# Editing a minibinder against ribonuclease VapC

The target was ribonuclease VapC from Thermoproteaceae.

Target sequence: MTCFVLDASAFIHGRDLRIFQGELYTTREVVEELRDPRAQAAVEVLGVRVEEVDERKVRELVKRFTGLSPADASALALALERGCVLVTDDGRLAAAARRLGVRVEGVFYRGRRPDR

Starting binder: NLRQMKRTAKRLAKDKKFKNNKKFQRALRRFIAFIEYVEKLKKKGEGDEDDEDFARELFETILKRAKKLQ

Predicted structure:
């Protein structure tokens, strides 16, 4: 089963996150960063699994990749650990992920359905 | 509509079938907060149809979760 790790940009800018067919994960660090009511509702209603990651790995990634926040690094660490696809709109995080062999999907802006 | 979805979510939050389900209660609370946020933006003339569509998607998910928990 395909799994997806969502960073903060996916929750803030994403439309119809259910298009990612599989298990949805994020990290506690990402959730603690979310201040947007839309994003907070998405995490809780869609049943996104909030996972813990090794802080040592997070620190290593922050040191290795300039410009990554601890939250960004935590999402990348989880994607590496679980072999998941990383979903992000952040170019720096995407580039870091690709250098480590992590598959990356962009945040998809799906429009409204004509028949609501 | 936003008002109807909020009313339904509040009713579900008070239903004793769901009162002890911490995850579902958090989802309902966050959904209601999101609806109130959208209502504030519309009042300021900053409403976005995409937010209303997203609210409907979340509401559908809430209803499905409620049915599974019964």
């Amino acid at each position: 089963m395909t799994c997806f790790v969502l960073d903060a940009s996916a929750f803030i800018h994403g439309r119809d996150l259910r298009i990612f067919q599989g298990e949805l994960y994020t990290t506690r660090e990402v959730v603690e960063e979310l201040r947007d009511p839309r994003a907070q509702a998405a995490v809780e209603v869609l049943g996104v699994r909030v996972e813990e990651v090794d802080e040592r790995k997070v620190r290593e990634l922050v040191k290795r990749f300039t410009g990554l926040s601890p939250a960004d690094a935590s999402a990348l660490a989880l994607a590496l650990e679980r072999g998941c696809v990383l979903v992000t709109d952040d170019g720096r995080l995407a580039a870091a992920a690709r250098r480590l062999g992590v598959r990356v999907e962009g945040v998809f802006y799906r429009g409204r359905r004509p028949d609501r | 509509n936003l008002r109807q979805m909020k009313r339904t979510a509040k009713r579900l939050a008070k239903d004793k079938k769901f009162k002890n389900n911490k995850k579902f209660q958090r989802a309902l609370r966050r959904f209601i907060a999101f609806i109130e946020y959208v209502e504030k933006l519309k009042k300021k003339g900053e409403g976005d149809e995409d937010d209303e569509d997203f609210a409907r998607e979340l509401f559908e998910t809430i209803l499905k979760r409620a049915k599974k928990l019964q």

All structures and binding effects described here were computed, not measured.

## Binder helix 2 against the target helix

The first mutant carried F34I in binder helix 2, where the phenylalanine had rested on target P37, R38 and A41. Predicted binding was far weaker, and the edit was dropped. The mutant could not be placed on the target with confidence, so its contacts were unknown. Isoleucine branches close to the backbone and may have been too short and rigid to cover this patch.

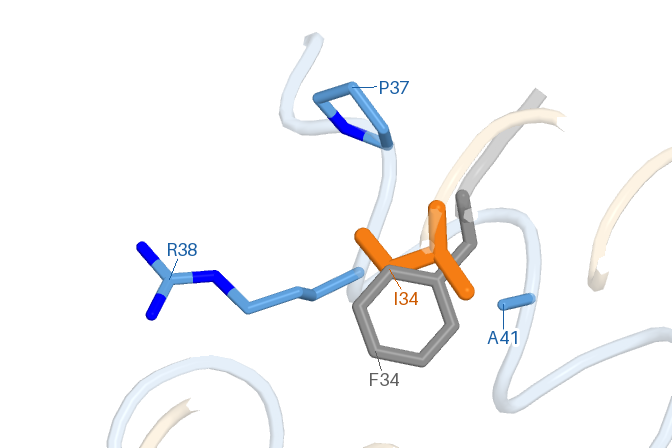
Binder edit F34I, with the old side chain in gray, the new one in orange, and target P37, R38 and A41 in blue. Only one of the repeated predictions is pictured each time, with dashes for its possible hydrogen bonds; the description keeps to bonds found in a majority of the models.

One turn earlier, F31V replaced a ring that only grazed target A41 and V45. This mutant was expected to be a weaker binder and was discarded. Valine touched target V45 and binder F54 gained target L46, but binder A27 lost target E44 and V45, and binder F34 lost target A41. The large ring probably helped position helix 2 so that its neighbors could reach the target.

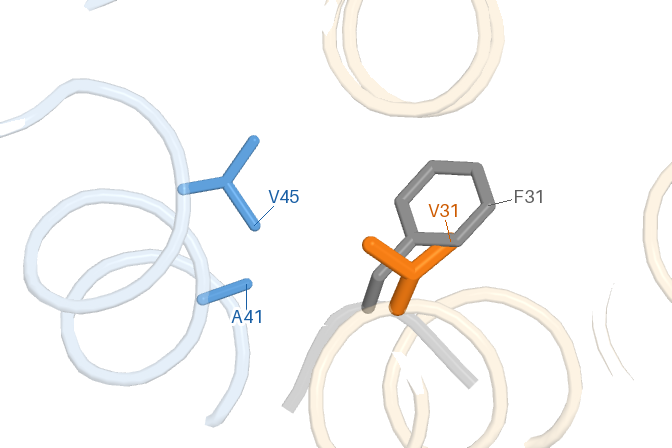
Binder edit F31V beside target A41 and V45.

## The binder loop and its flanking helices

E49Q neutralized a binder loop residue that had no lasting contact with the target. The modelled interaction was about as strong as for the parent sequence, meaning the best design so far, which was replaced only when a mutant improved on it. Glutamine found no steady partner either.

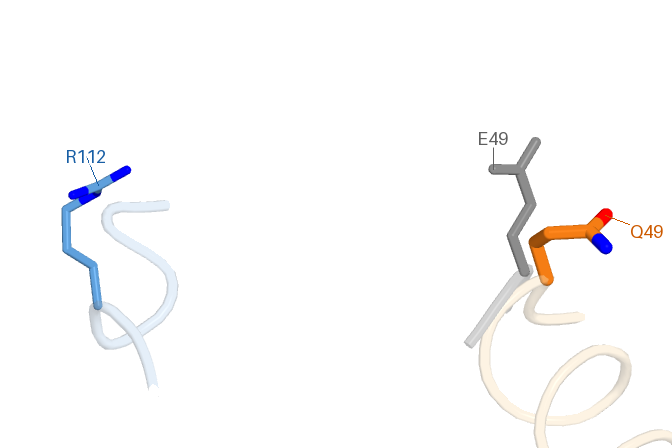
Binder edit E49Q, shown with target R112.

In binder helix 3, D51Y replaced an aspartate that formed a salt bridge with target R38. The edit was predicted to destabilize the complex. Tyrosine lay against R38, while binder E57 gained a hydrogen bond to the target L17 backbone and binder T61 reached target L46. Binder F34 and L58 lost target A41 and A42, respectively. The new packing apparently could not make up for the missing charge pair.

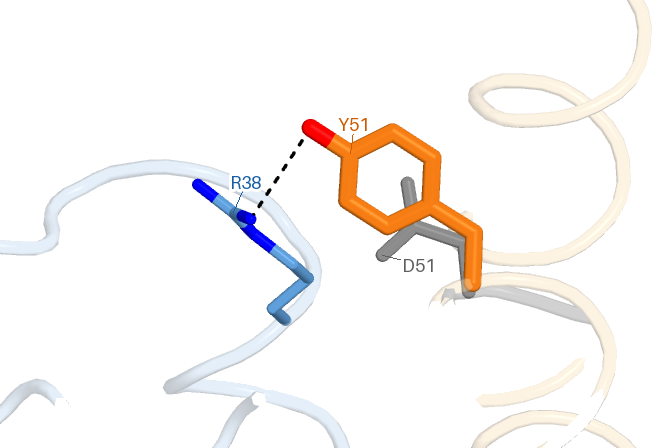
Binder edit D51Y beside target R38, with the old binder overlaid on the new pose.

R30K changed a helix 2 arginine that hydrogen-bonded to target Q40 and lay across Q40, A41 and E44. Predicted binding stayed about the same. Lysine preserved all of these contacts, suggesting that another long, flexible side chain with a donor at its tip could do the job.

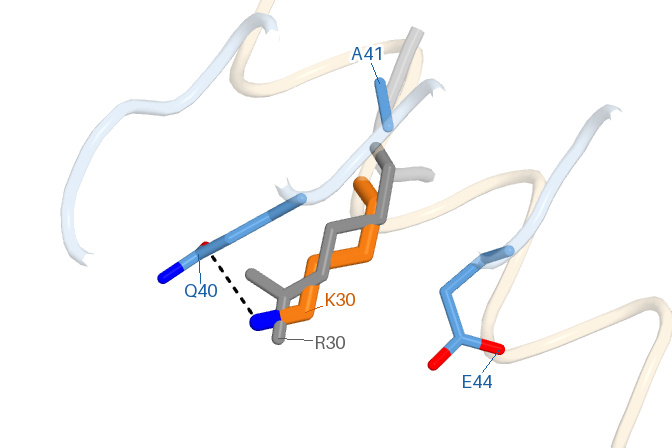
Binder edit R30K against target Q40, A41 and E44.

Back in the loop, E49M put a hydrophobic side chain in place of the unpartnered glutamate. The mutant was expected to bind about as well as the parent sequence. Methionine did not settle on the target, so its added hydrophobic surface presumably went unused.

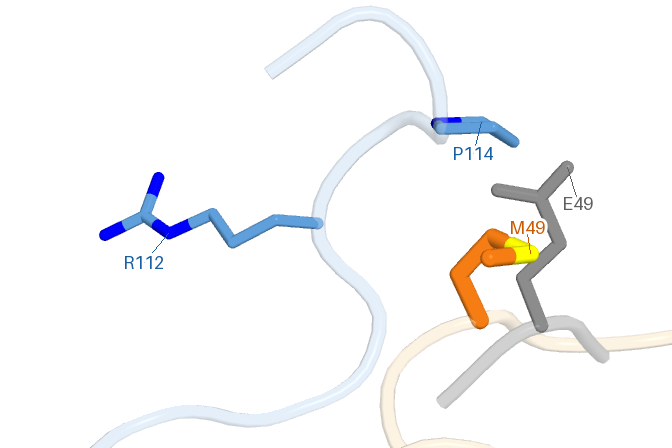
Binder edit E49M, shown with target R112 and P114.

D51R reversed the charge of the binder aspartate paired with target R38. The strength of the modelled interaction hardly changed. Arginine sat near the like charge of R38 but formed a salt bridge with target D36. The binder also gained contacts from Y37 to target D36, F54 to target L46 and E57 to the target L17 backbone, while losing the same packing as in D51Y. Comparing the two mutants suggested that a salt bridge mattered here, and that either target partner could serve.

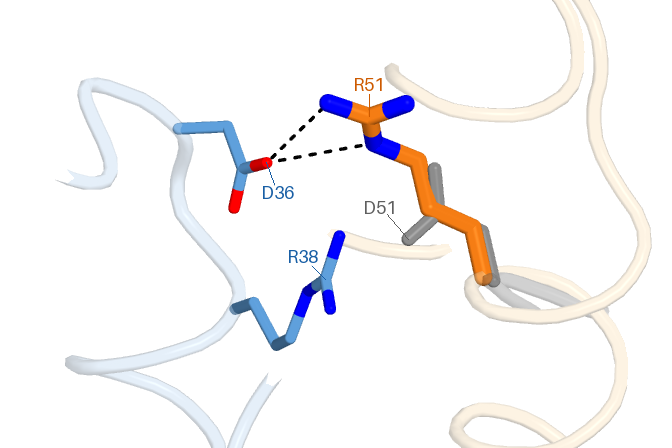
Binder edit D51R with target D36 and R38, the old binder overlaid on the new pose.

D53E lengthened an acidic helix 3 residue that made no persistent contact with the target. It was predicted to leave the stability of the complex essentially unchanged. Glutamate kept the charge, and its extra reach brought no steady contact.

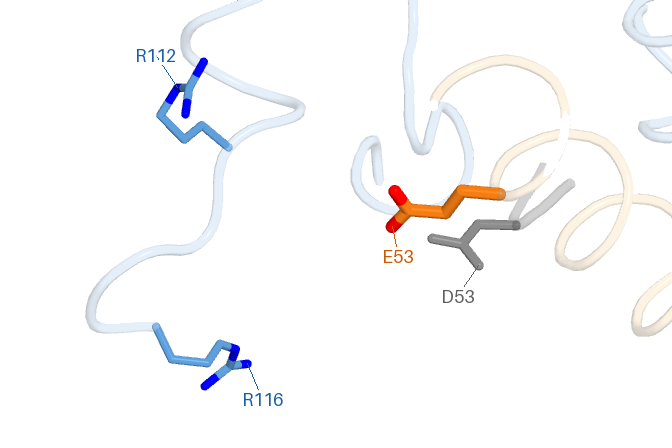
Binder edit D53E, shown with target R112 and R116.

## Along binder helix 2

F31Y added a hydroxyl to the binder ring that brushed target A41 and V45. Predicted binding was similar to that of the parent sequence, still the starting design. Tyrosine rested on target V45. Valine had made that contact too, so side-chain bulk or aromatic shape seemed more important here than touching V45.

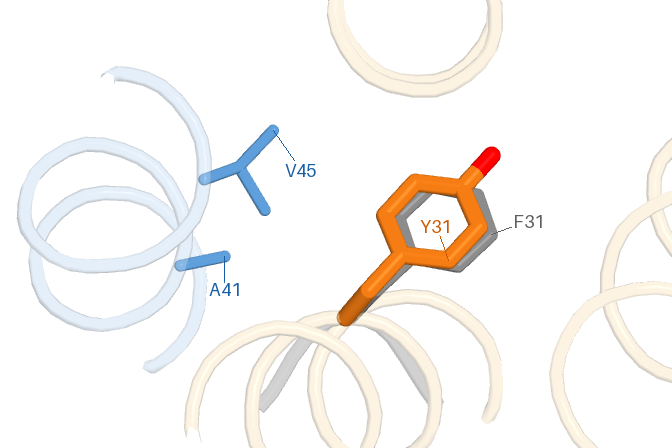
Binder edit F31Y beside target A41 and V45.

F34M exchanged the ring lying on target P37, R38 and A41 for a flexible chain. The modelled interaction got stronger, and the edit entered the parent sequence. Methionine kept the same partners, and binder V38 now met target R38, although binder F54 lost target A42. Unlike isoleucine, methionine is long and unbranched, so it may have covered the patch while following the surface more closely than a flat ring.

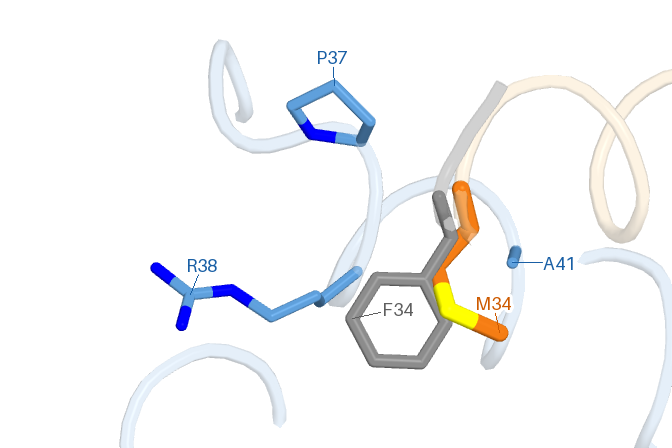
Binder edit F34M against target P37, R38 and A41.

Further along the helix, K40D reversed the charge of a binder lysine with no regular target partner. This mutant was expected to be neither a stronger nor a weaker binder than the new parent sequence. Aspartate also stayed clear of the target, probably too far away for its charge to matter.

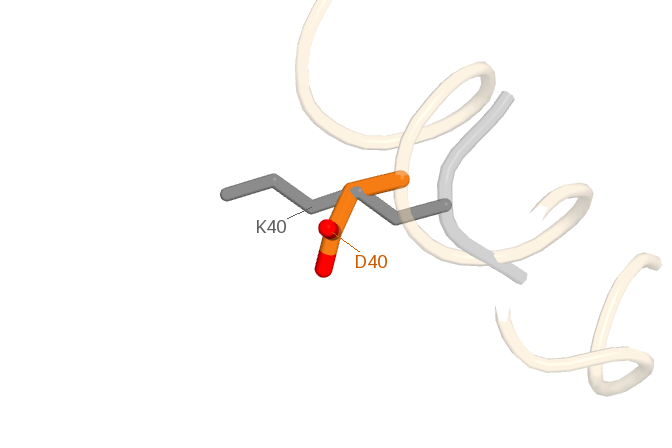
Binder edit K40D, with no target residue near enough to draw.

## Around target R15 to R18

D50E extended a helix 3 aspartate that leaned on target R15. There was little change in predicted binding. Glutamate only skimmed target R15, R110 and R112, which suggested that close packing at this position contributed little.

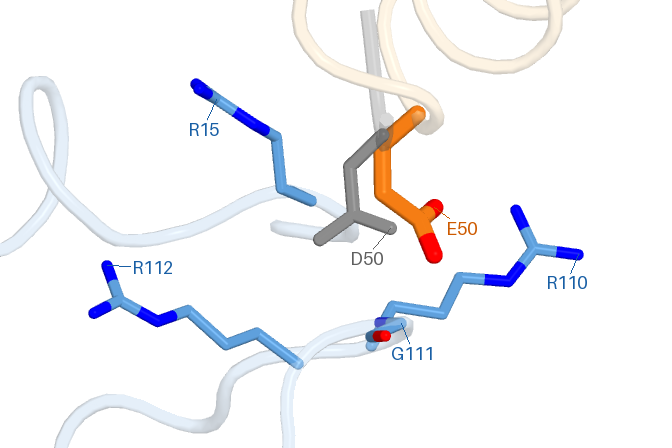
Binder edit D50E near target R15, R110, G111 and R112.

E49K placed a positive charge in the binder loop, where glutamate still had no steady target contact. The modelled interaction remained about as strong. Lysine found no partner, binder D48 lost its salt bridge to target R15, and binder E57 stopped packing against target R18. The contacts did not explain why these losses cost so little.

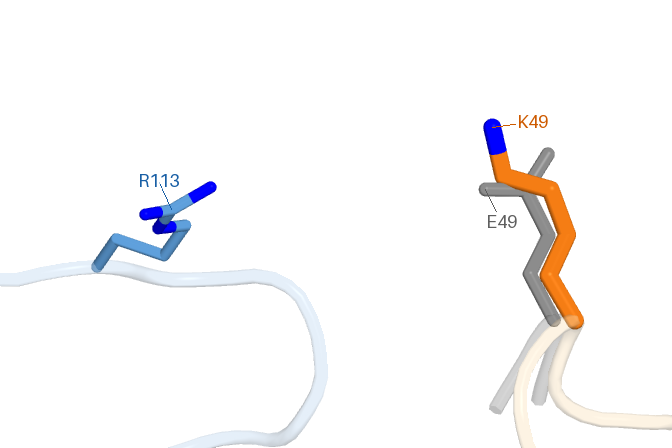
Binder edit E49K, shown with target R113.

E57M replaced a helix 3 glutamate that lay against target D16 and R18, close to the like charge of the former and salt-bridged to the latter. The edit was predicted to stabilize the complex and was carried forward with F34M. Methionine packed against both residues, and binder K64 no longer sat near the positive charge of target R18. Relief of repulsion probably outweighed the lost salt bridge, since a neutral chain can cover adjacent opposite charges without repelling either.

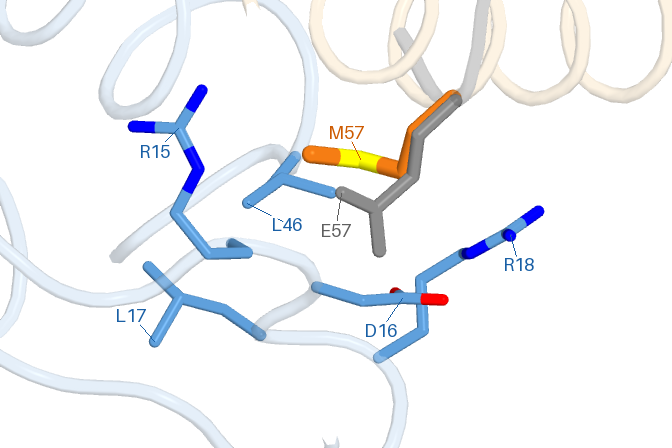
Binder edit E57M among target R15, D16, L17, R18 and L46.

## The target helix and the adjoining pocket

F54W enlarged a helix 3 ring that touched target R15 and R38. Predicted binding was stronger, and the edit joined F34M and E57M in the parent sequence. Tryptophan kept those contacts, reached target F11, G14, L17 and A42, and hydrogen-bonded to the backbone of target R38. The larger ring likely filled the space between these target segments, while its NH supplied a donor that phenylalanine lacks.

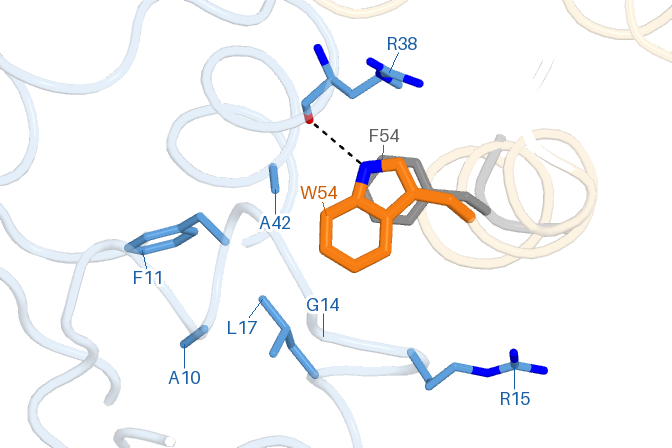
Binder edit F54W among target A10, F11, G14, R15, L17, R38 and A42.

R30H swapped out the binder arginine that hydrogen-bonded to target Q40 and rested on target A41 and E44. The modelled interaction got weaker, so arginine stayed. Histidine touched the same residues without forming the hydrogen bond, and binder D50 gained packing against target R15. Given that lysine had been tolerated, histidine probably lacked the reach for that bond, or the positive charge to complement target E44.

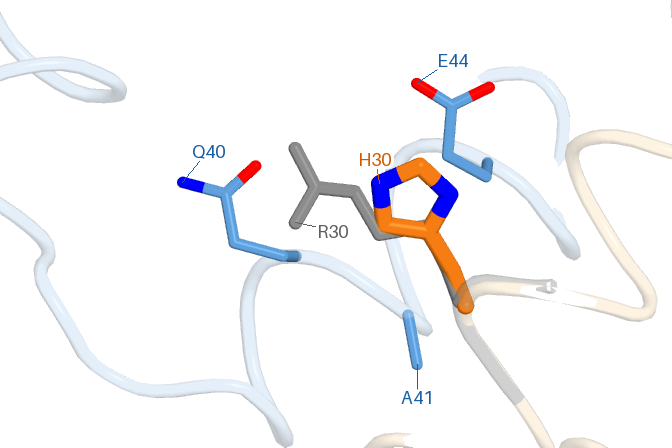
Binder edit R30H against target Q40, A41 and E44.

W54L put leucine in place of the binder tryptophan that spanned target F11, G14, R15, L17, R38 and A42 and bonded to the R38 backbone. The mutant was expected to be a weaker binder and was not kept. Leucine reached only target R38 and made no hydrogen bond, although binder D50 again settled against target R15. This supported the idea that the pocket needed a large ring, beyond hydrophobicity alone.

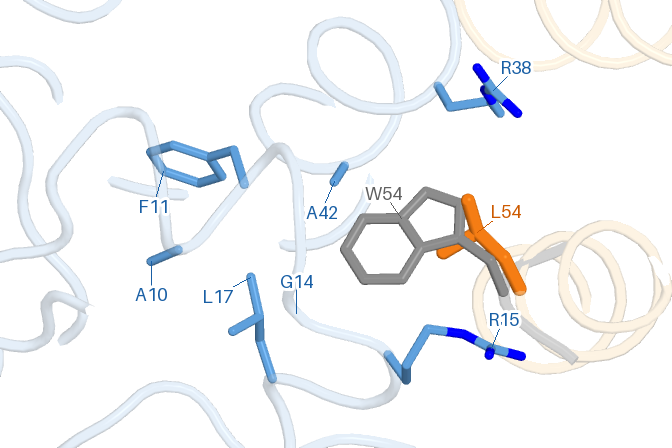
Binder edit W54L among target A10, F11, G14, R15, L17, R38 and A42.

## The whole interface

The best design combined F34M, E57M and F54W. Its predicted binding was far stronger than that of the starting design, and its interface was modelled with confidence.

Final binder: NLRQMKRTAKRLAKDKKFKNNKKFQRALRRFIAMIEYVEKLKKKGEGDEDDEDWARMLFETILKRAKKLQ

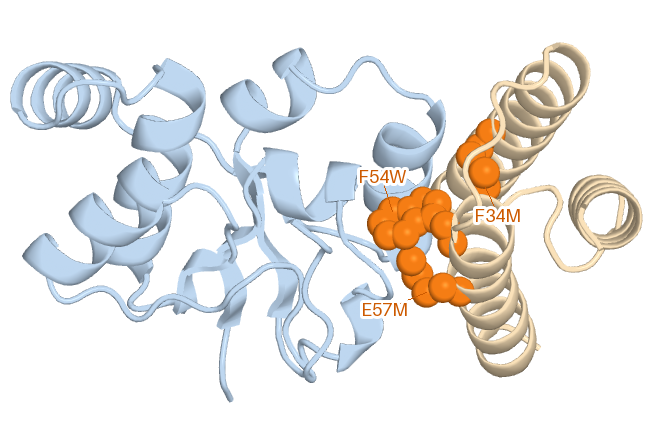
The final complex, with the target in pale blue, the binder in pale orange and the side chains changed from the start as orange spheres.

The predictions favored two binder helices covering target P37 to L46 and extending toward target F11 to R18. On the binder, they preferred tryptophan at 54 for pocket filling and a backbone hydrogen bond, flexible methionine at 34, and neutral methionine at 57 against target D16 and R18. They also favored arginine or lysine at binder position 30, an aromatic ring at 31, and a salt-bridging residue at 51.

Binder A27, L58, T61 and I62 surrounded target V45, binder R26 and R65 engaged target E44, and binder E60 paired with target R18, but none of these was varied. Edits at binder positions 40, 49, 50 and 53 made little predicted difference. The models argued against short, branched residues at binder positions 31 and 34, histidine at 30, tyrosine at 51, and shrinking the tryptophan at 54.